Client: The target is a Cro/C1-type HTH DNA-binding domain-containing protein from an unclassified Arthrobacter.

Target sequence: MNKEPAQADNSADVEIADRIMHAMIVKGVNLKALSAETDISYSTLRRSLHQTRDDRRSFSIQELCRIAGALNTPASTLLPDDMAVRSAA

Starting antibody Fv, numbered sequentially along each chain: VH: QVQLKESGPGLVAPSQSLSITCTVSGFSRTPNYDHWVRQPPGKGLEWLGVILSSGSTDYNSALMSRLSINRDNSKSQVFLKLNSLQTDDTAIYYCARISIELDFAMAYWGQGTLVTVSA VL: DIQMTQSPASLSASVGETVTITCRASENVNNQLAWYQHKQGKSPQLLVYNADSLAEGVPSRFSGSGSGTQFSLKINSLQPEDFGSYYCQHNIGLPRTFGGGTKLEIK

Modelled complex:
């Protein structure tokens, strides 16, 4: 159960991963299709989307843009609403 | 290992409401994307709806006017509510969770709970 | 909504036989098709995802194939534990819909 507000850099990554998965499920894009369209490896996508993996890594801006393109959505929809506020804190 | 378990009322009168609780336990790396499915006697599986991690829901078009799905994250529970019950709502009701590893297929299932709608 | 049509609705076969169950989608679902086994008194069990990938622990006598709108589940050398019902389901978007099912009975 993840009710805590973001206290570390990892919380933005969790929200980004959740928004990506939400879009994938609604639009019917699976991991195999996303990997092929973004040229990000299947294992990297899976690792980066898991919420509790110790080896999870953040997506780069370039990767997020490719993911947004593959999902036919603006890249801003994949970012938490408070990204500008989080960077000031 | 994630585990799901449904708990329901067993017997309910027509015109009343059905409430079923799915309790999720165990360690899981899977997101909280939980589906409801039922099987009426002698019939096939019928997808009822889903609740996503955001709280967003989507429902079976034929049932959406009577159906709602809610979640309480503090208790690790998902709830199915079906109003205005009819005898053909008699079914075994299941909750199920997706697996990222299995490309979002419904990989984890509860044991099911029988609900009988009878006067 | 995407309609899933399974055939046959029921099938009788003997232990050792090979059977094939088909599933047709009303529109393109790419490879996003799963097969479930459901035995009376048990929970549904995922057999195949992505049209042709076996879930962990599923015997290799099961195989899935197809893409787009036409899909098949093949069961080689039927065993006594394979009798029950089989359902296809797409997961290309929401809502997800099941096929009508195929009941596999011992001859």
């Amino acid at each position: 159960m993840n009710k805590e507000p973001a206290q570390a850099d990892n919380s933005a990554d969790v929200e980004i991963a959740d928004r990506i998965m939400h879009a994938m499920i609604v639009k019917g894009v699976n991991l195999k299709a996303l990997s092929a369209e973004t040229d990000i490896s299947y294992s990297t996508l899976r690792r980066s989307l898991h919420q509790t993996r110790d080896d999870r890594r953040s997506f780069s801006i370039q990767e997020l843009c490719r993911i947004a393109g593959a999902l036919n959505t603006p890249a801003s929809t994949l970012l938490p609403d408070d990204m500008a506020v989080r960077s000031a804190a | 290992q994630v585990q799901l378990k449904e708990s329901g009322p067993g017997l309910v009168a027509p015109s009343q409401s059905l409430s079923i609780t799915c309790t999720v336990s165990g360690f899981s790396r899977t997101p909280n994307y939980d589906h409801w499915v039922r099987q009426p006697p002698g019939k096939g599986l019928e997808w009822l709806g889903v609740i996503l991690s955001s709280g967003s829901t989507d429902y079976n078009s034929a049932l959406m006017s009577r159906l709602s799905i809610n979640r309480d994250n503090s208790k690790s529970q998902v709830f199915l509510k079906l109003n205005s019950l009819q005898t053909d709502d008699t079914a075994i009701y299941y909750c199920a969770r997706i697996s990222i590893e299995l490309d979002f297929a419904m990989a984890y299932w509860g044991q099911g709970t029988l609900v009988t709608v009878s006067a | 909504d995407i309609q899933m049509t399974q055939s046959p609705a029921s099938l009788s076969a003997s232990v050792g036989e090979t059977v094939t169950i088909t599933c047709r989608a009303s529109e393109n679902v790419n490879n996003q098709l799963a097969w479930y086994q459901h035995k009376q008194g048990k929970s549904p069990q995922l057999l195949v995802y992505n049209a042709d990938s076996l879930a962990e622990g599923v015997p290799s006598r099961f195989s899935g194939s197809g893409s787009g709108t036409q899909f098949s589940l093949k069961i080689n050398s039927l065993q006594p534990e394979d009798f029950g019902s089989y359902y296809c389901q797409h997961n290309i978007g929401l809502p997800r819909t099941f096929g009508g099912g195929t009941k596999l009975e011992i001859k």

Consultant: The structures and binding changes here are all computed predictions, and none is a measurement.

Client: What happens with heavy p.Ser56Thr + light p.Asn50Ser?

Consultant: Predicted binding is essentially unchanged, so the starting design remains the reference for comparison. In CDR-H2, Thr56 rests against target His22, which serine only grazes. In CDR-L2, Ser50 gives up asparagine's hydrogen bond to target Asn30, and heavy Asp103 loses its bond to the backbone of target Leu31. These changes may cancel, or each may matter little.

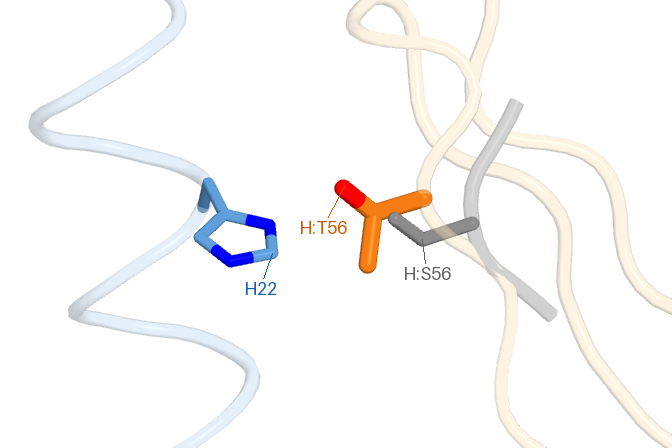
Heavy p.Ser56Thr beside target His22, with the old side chain gray, the new one orange and target residues blue. These views use one predicted model apiece and draw its polar contacts as dashes; a bond that most other predictions lack is treated as absent in the text.

Client: And light p.Gly93Val?

Consultant: That swap is expected to hurt and is dropped. Gly93, in CDR-L3, lies lightly against target Ile25, Val26 and Gly28, where a helix runs into a loop. Valine brushes only Ile25, although light Ile92 gains a backbone hydrogen bond with target Gly28. Glycine's small size or backbone freedom probably suits this spot.

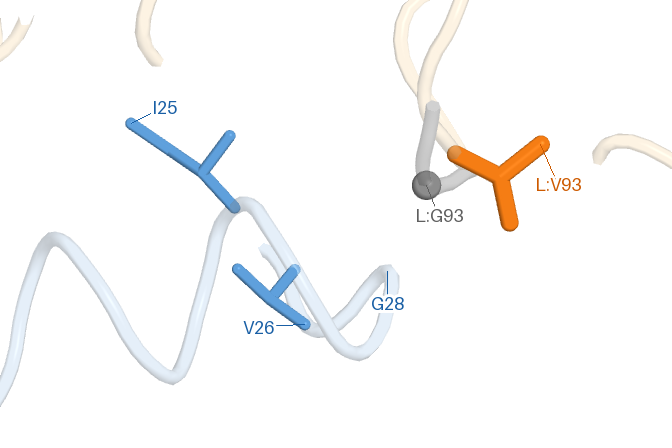
Light p.Gly93Val with target Ile25, Val26 and Gly28.

Client: What about light p.Gln32Asn + p.Gly93Phe?

Consultant: This mutant is a predicted loss, and the reference stands. In CDR-L1, Gln32 leans on target Asn30, whereas Asn32 hydrogen-bonds to it and to the Gly28 backbone. Phe93 meets target Gly28, and light Ile92 adds target Ile25 and Val29, while heavy Asp103 loses its bond to Asn30. The mostly added contacts don't explain the result, but replacing Gly93 is a suspect.

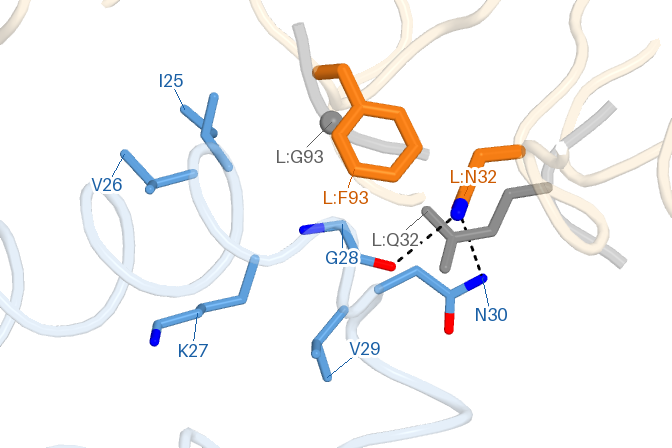
Light p.Gln32Asn + p.Gly93Phe with the target stretch from Ile25 to Asn30.

Client: How does heavy p.Arg29Lys fare?

Consultant: It makes no appreciable difference to predicted binding, so arginine stays. In CDR-H1, Arg29 lies against target His50, while Lys29 hydrogen-bonds to it through its own backbone. Either long, positive side chain seems acceptable.

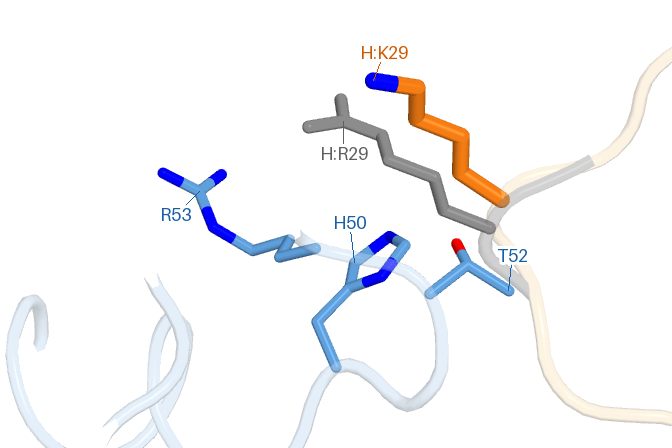
Heavy p.Arg29Lys with target His50, Thr52 and Arg53.

Client: What comes of heavy p.Ser54Pro + light p.Gly93Leu?

Consultant: Predicted binding is weaker, and neither swap is kept. In the reference, heavy Ser54 of CDR-H2 skims target Asp18 and His22, and light Gly93 skims the helix end. The mutant's placement is too uncertain to describe new contacts. Proline and leucine both restrict the backbone more than the residues they replace, but that explanation is speculative.

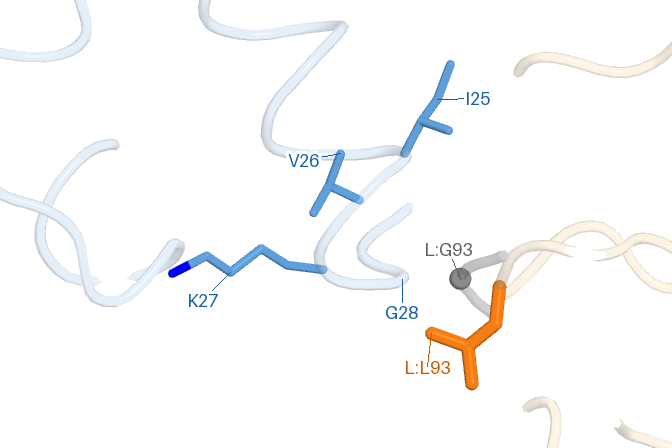
Light p.Gly93Leu with target Ile25, Val26, Lys27 and Gly28.

Client: What does heavy p.Leu52Ser do?

Consultant: It is a predicted gain, and this mutant becomes the reference. Leu52, in CDR-H2, presses against target His22, which serine hardly reaches. Heavy Tyr33 now sits against that histidine and hydrogen-bonds to its side chain instead of its backbone. Heavy Arg29 also gains a backbone bond to target His50. A smaller residue apparently lets its neighbors settle more comfortably.

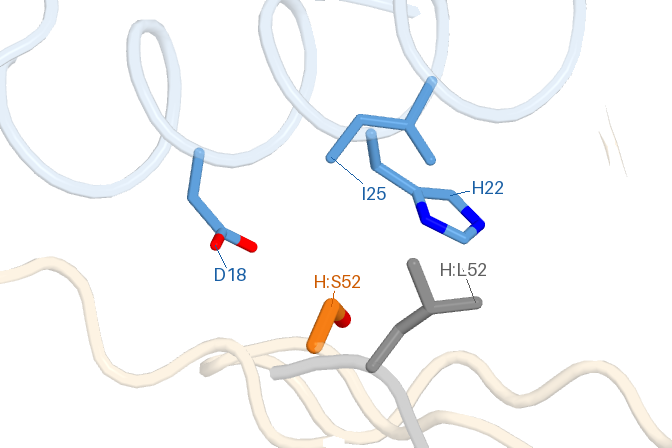
Heavy p.Leu52Ser with target Asp18, His22 and Ile25.

Client: And heavy p.Phe104Leu + light p.Asn31Ser?

Consultant: Predicted binding stays about level, so the reference holds. Phe104, in CDR-H3, covers target Met21, Met24 and Ile25. Leucine keeps both methionines and trades Ile25 for Leu31. Light Ser31 loses asparagine's hydrogen bond to target Asn30, and heavy Tyr33 rearranges its bonds. This greasy patch seems to accept either hydrophobic side chain, and the Asn30 bond looks dispensable.

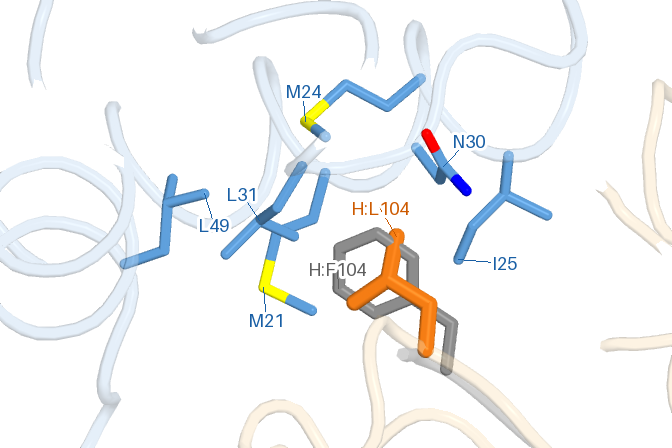
Heavy p.Phe104Leu with target Met21, Met24, Ile25, Asn30, Leu31 and Leu49.

Client: What is the prediction for heavy p.Ser53Leu + p.Glu101Asp?

Consultant: The pair is expected to help, and both swaps enter the reference. In CDR-H2, Ser53 by now only grazes target Asp18, whereas Leu53 lies against it and makes a backbone hydrogen bond to it. In CDR-H3, Asp101 keeps glutamate's bond to target His50 and adds a salt bridge with Arg46, perhaps because the shorter acid places its charge better. Heavy Asn32 also bonds to target Gln51. Either swap could account for the gain.

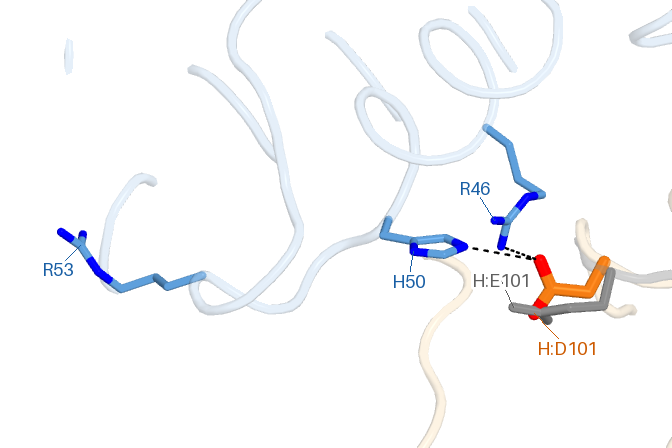
Heavy p.Glu101Asp with target Arg46, His50 and Arg53.

Client: How about heavy p.Ser56Ala + light p.Gly93Leu?

Consultant: That combination is computed to be unfavorable and is left behind. Heavy Ala56 contacts target His22 just as serine does. Light Leu93 makes only glancing contact from target Ile25 to Gly28, while light Ile92 loses Gly28 and heavy Asn32 loses its bond to target Gln51. Replacing Gly93 is the likelier cause, since every mutant lacking it so far loses ground.

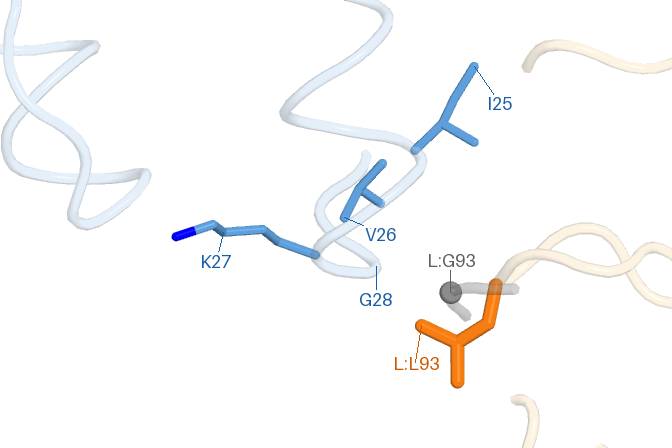
Light p.Gly93Leu with target residues Ile25 to Gly28.

Client: What follows from heavy p.Tyr33Ala + p.Ser56Leu?

Consultant: Predicted binding is much stronger, making this the new reference. Tyr33, in CDR-H1, covers target Met21, His22 and Ile25 and hydrogen-bonds to His22; alanine merely brushes Met21 and Ile25. Leu56 extends serine's His22 contact to target Arg19. Heavy Pro31 gains target Val14 and Ala17, and heavy Asn32 trades its Gln51 bond for a backbone bond to target Asp18. Light Leu94 leaves target Ile25.

Removing the ring may let the heavy loops seat more closely along the helix, while leucine adds nonpolar contact. Neither swap is seen alone, so the credit belongs to the pair.

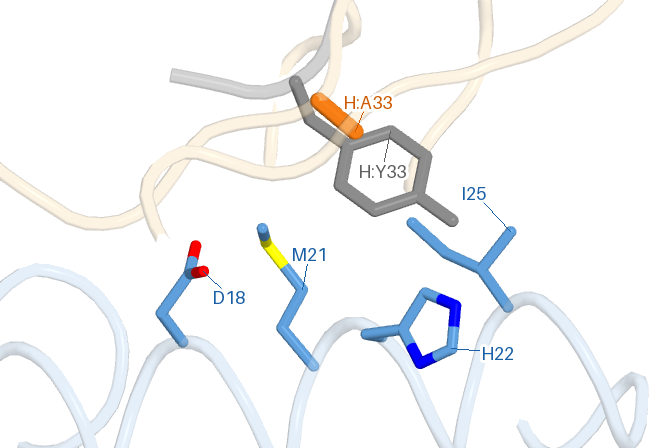
Heavy p.Tyr33Ala with target Asp18, Met21, His22 and Ile25.

Client: And heavy p.Leu53Ser + p.Leu56Asn?

Consultant: This is a large predicted loss, so both leucines stay. Ser53 keeps the backbone bond to target Asp18 and adds a side-chain bond, but gives up leucine's packing. Asn56 retains target His22 and loses Arg19. Heavy Asn32, Ser54 and Phe104 also lose contact with target Asp18, Glu15 and Leu49, respectively. Even against charged residues, nonpolar bulk appears more valuable here than an extra hydrogen bond, though the two positions can't be separated.

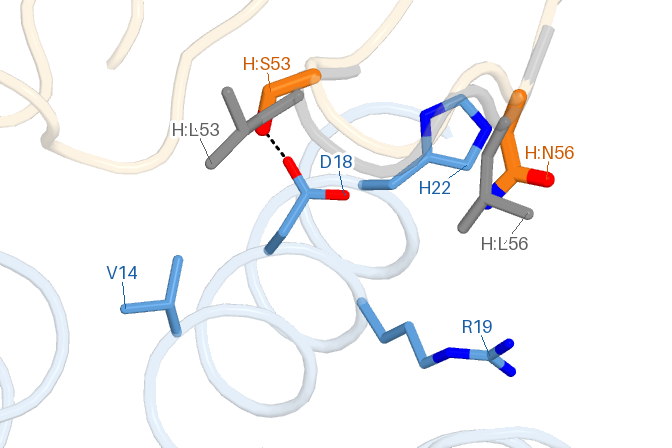
Heavy p.Leu53Ser + p.Leu56Asn with target Val14, Asp18, Arg19 and His22.

Client: What about heavy p.Ile100Asn?

Consultant: It is expected to hurt, and isoleucine is retained. In CDR-H3, Ile100 nestles against target Met21, Leu49 and His50. Asparagine exchanges all that for a hydrogen bond to the Leu49 backbone, and heavy Pro31 slips off target Val14, Ala17 and Asp18. A polar amide probably suits this largely hydrophobic spot poorly.

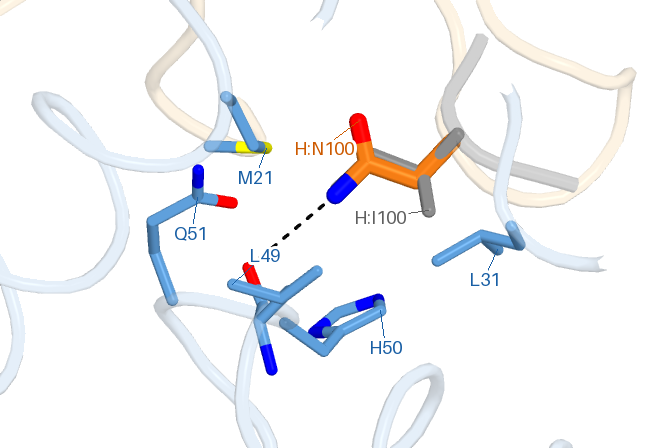
Heavy p.Ile100Asn with target Met21, Leu31, Leu49, His50 and Gln51.

Client: How does heavy p.Ile100Leu + p.Phe104Gly compare?

Consultant: Predicted binding weakens, leaving the reference in place. Leu100 holds target Met21 but loses Leu49 and His50. Gly104 makes no lasting contact where phenylalanine covers target Met21, Met24, Ile25 and Leu49. Heavy Pro31, Asn32 and Leu53 shed contacts too, although heavy Asp58 and Asp101 gain some. Uncovering the hydrophobic patch is a plausible cause, and isoleucine's shape may also matter.

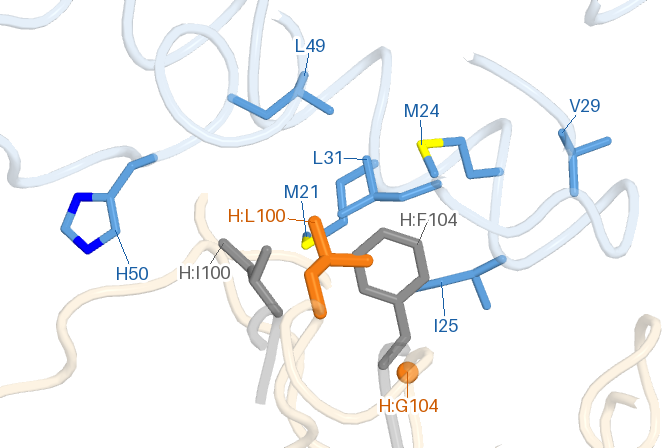
Heavy p.Ile100Leu + p.Phe104Gly with target residues including Met21, Met24, Ile25, Leu49 and His50.

Client: What happens with heavy p.Asn32Val + p.Leu53Lys?

Consultant: The result is a predicted loss, and neither carries forward. Val32 lacks asparagine's backbone bond to target Asp18 and only skims Asp18 and Met21. Lys53 keeps its own backbone bond to Asp18 but loses leucine's packing, with no salt bridge in return. Heavy Pro31 shifts off target Val14 and Asp18 and meets Leu49. The fit around Asp18 seems to loosen despite the added opposite charge.

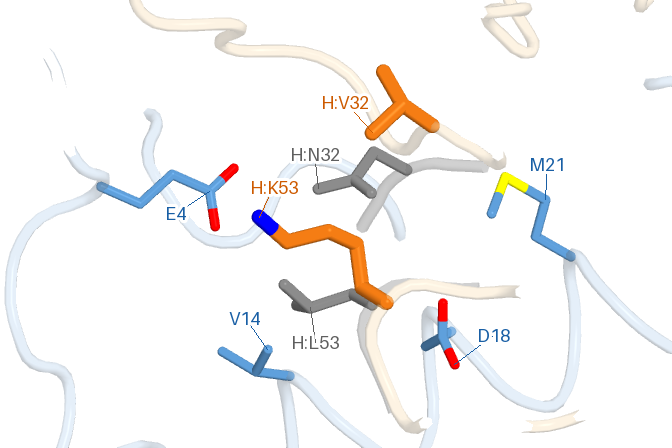
Heavy p.Asn32Val + p.Leu53Lys with target Glu4, Val14, Asp18 and Met21.

Client: And heavy p.Pro31Asp + p.Ser54Glu?

Consultant: This mutant is computed to be unfavorable, so the reference is unchanged. Pro31 touches target Val14, Ala17, Asp18, Met21 and Gln51, whereas aspartate finds no stable partner. Glu54 lies against target Glu15 and Asp18, keeping the backbone bond to Asp18 but losing serine's side-chain bond. Heavy Asn32, Ser52 and Leu53 lose contacts as well. Both the missing proline ring and the acids added near an acidic surface could contribute.

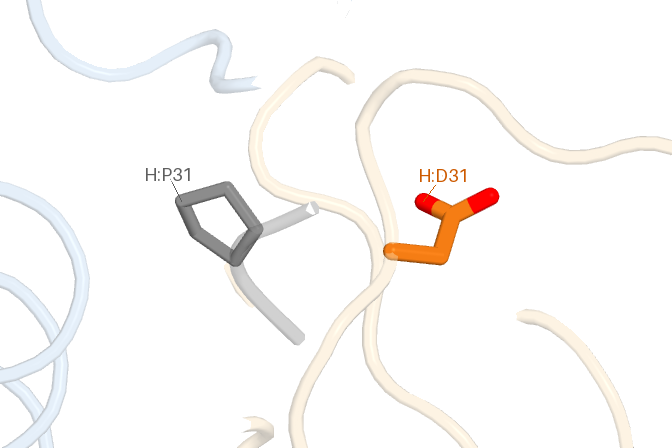
Heavy p.Pro31Asp, with the old binder laid onto the new pose and no target residue close enough to draw.

Client: What does heavy p.Ser54Arg + p.Leu56His give?

Consultant: Weaker predicted binding, so both swaps are set aside. Arg54 forms a salt bridge with target Glu15 and keeps the backbone bond to Asp18, but loses serine's side-chain bond. His56 contacts target His22 without leucine's reach to Arg19. Whatever the salt bridge offers, it apparently fails to repay what the pair gives up.

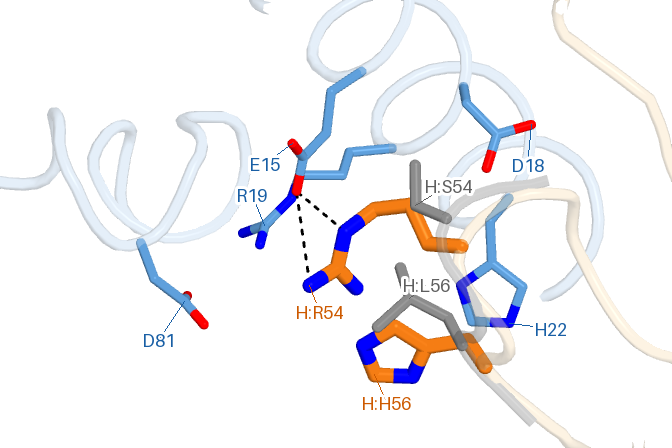
Heavy p.Ser54Arg + p.Leu56His with target Glu15, Asp18, Arg19, His22 and Asp81.

Client: What about heavy p.Asp103Met + light p.Leu94Met?

Consultant: They are expected to hurt and aren't adopted. Heavy Asp103, in CDR-H3, rests against target Asn30, while methionine leaves it and only grazes Leu31 and Tyr42. Light Met94, in CDR-L3, contacts target Val26 as leucine does. The lost Asn30 contact is the visible difference, though either swap may be responsible.

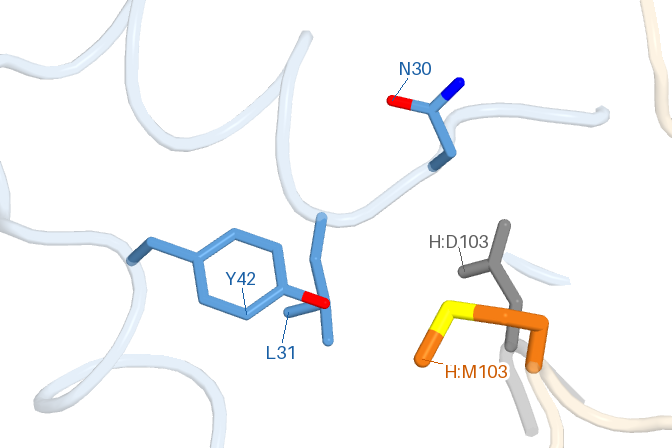
Heavy p.Asp103Met with target Asn30, Leu31 and Tyr42.

Client: Which design comes out best overall?

Consultant: The one carrying heavy p.Tyr33Ala + p.Leu52Ser + p.Ser53Leu + p.Ser56Leu + p.Glu101Asp, with the light chain unchanged. Its predicted binding is much stronger than the starting design's, and its interface is modelled confidently.

Its sequence is: VH: QVQLKESGPGLVAPSQSLSITCTVSGFSRTPNADHWVRQPPGKGLEWLGVISLSGLTDYNSALMSRLSINRDNSKSQVFLKLNSLQTDDTAIYYCARISIDLDFAMAYWGQGTLVTVSA VL: DIQMTQSPASLSASVGETVTITCRASENVNNQLAWYQHKQGKSPQLLVYNADSLAEGVPSRFSGSGSGTQFSLKINSLQPEDFGSYYCQHNIGLPRTFGGGTKLEIK

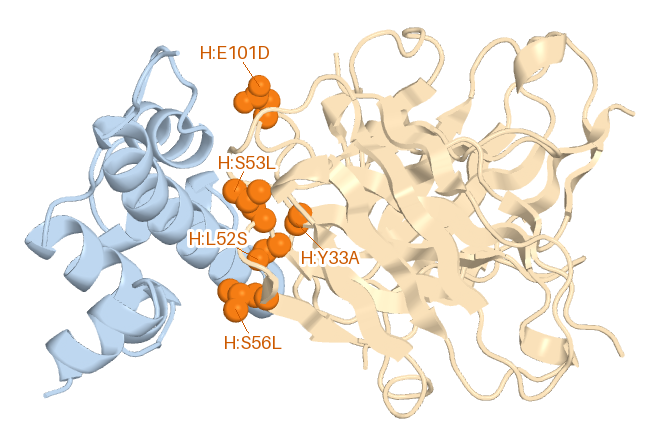
The whole final complex, with the target pale blue, the binder pale orange and side chains that differ from the start as orange spheres.

Client: So what does this target want from a binder?

Consultant: The predictions favor a close fit along the target helix from Val14 to Val26. On the heavy chain, that means small residues at 33 and 52, Pro31 against the helix, and leucines at 53 and 56 against target Asp18, Arg19 and His22. Target Asp18 takes hydrogen bonds from the backbone of heavy 32, 53 and 54 and from the serines at 52 and 54.

They also favor hydrophobic cover for target Met21, Met24, Ile25 and Leu49, from heavy Ile100 and from phenylalanine, or perhaps leucine, at heavy 104. Heavy Asp101 supplies a short acid for target Arg46 and His50, heavy Asp103 meets target Asn30, and light 93 does best as glycine.

The changes to avoid are a side chain at light 93, a polar residue at heavy 100 and, judging from paired swaps, emptying heavy 104 or replacing heavy Pro31, Leu53, Ser54 or Leu56 with charged or other polar residues. In these predictions, a new hydrogen bond or salt bridge seldom makes up for lost packing.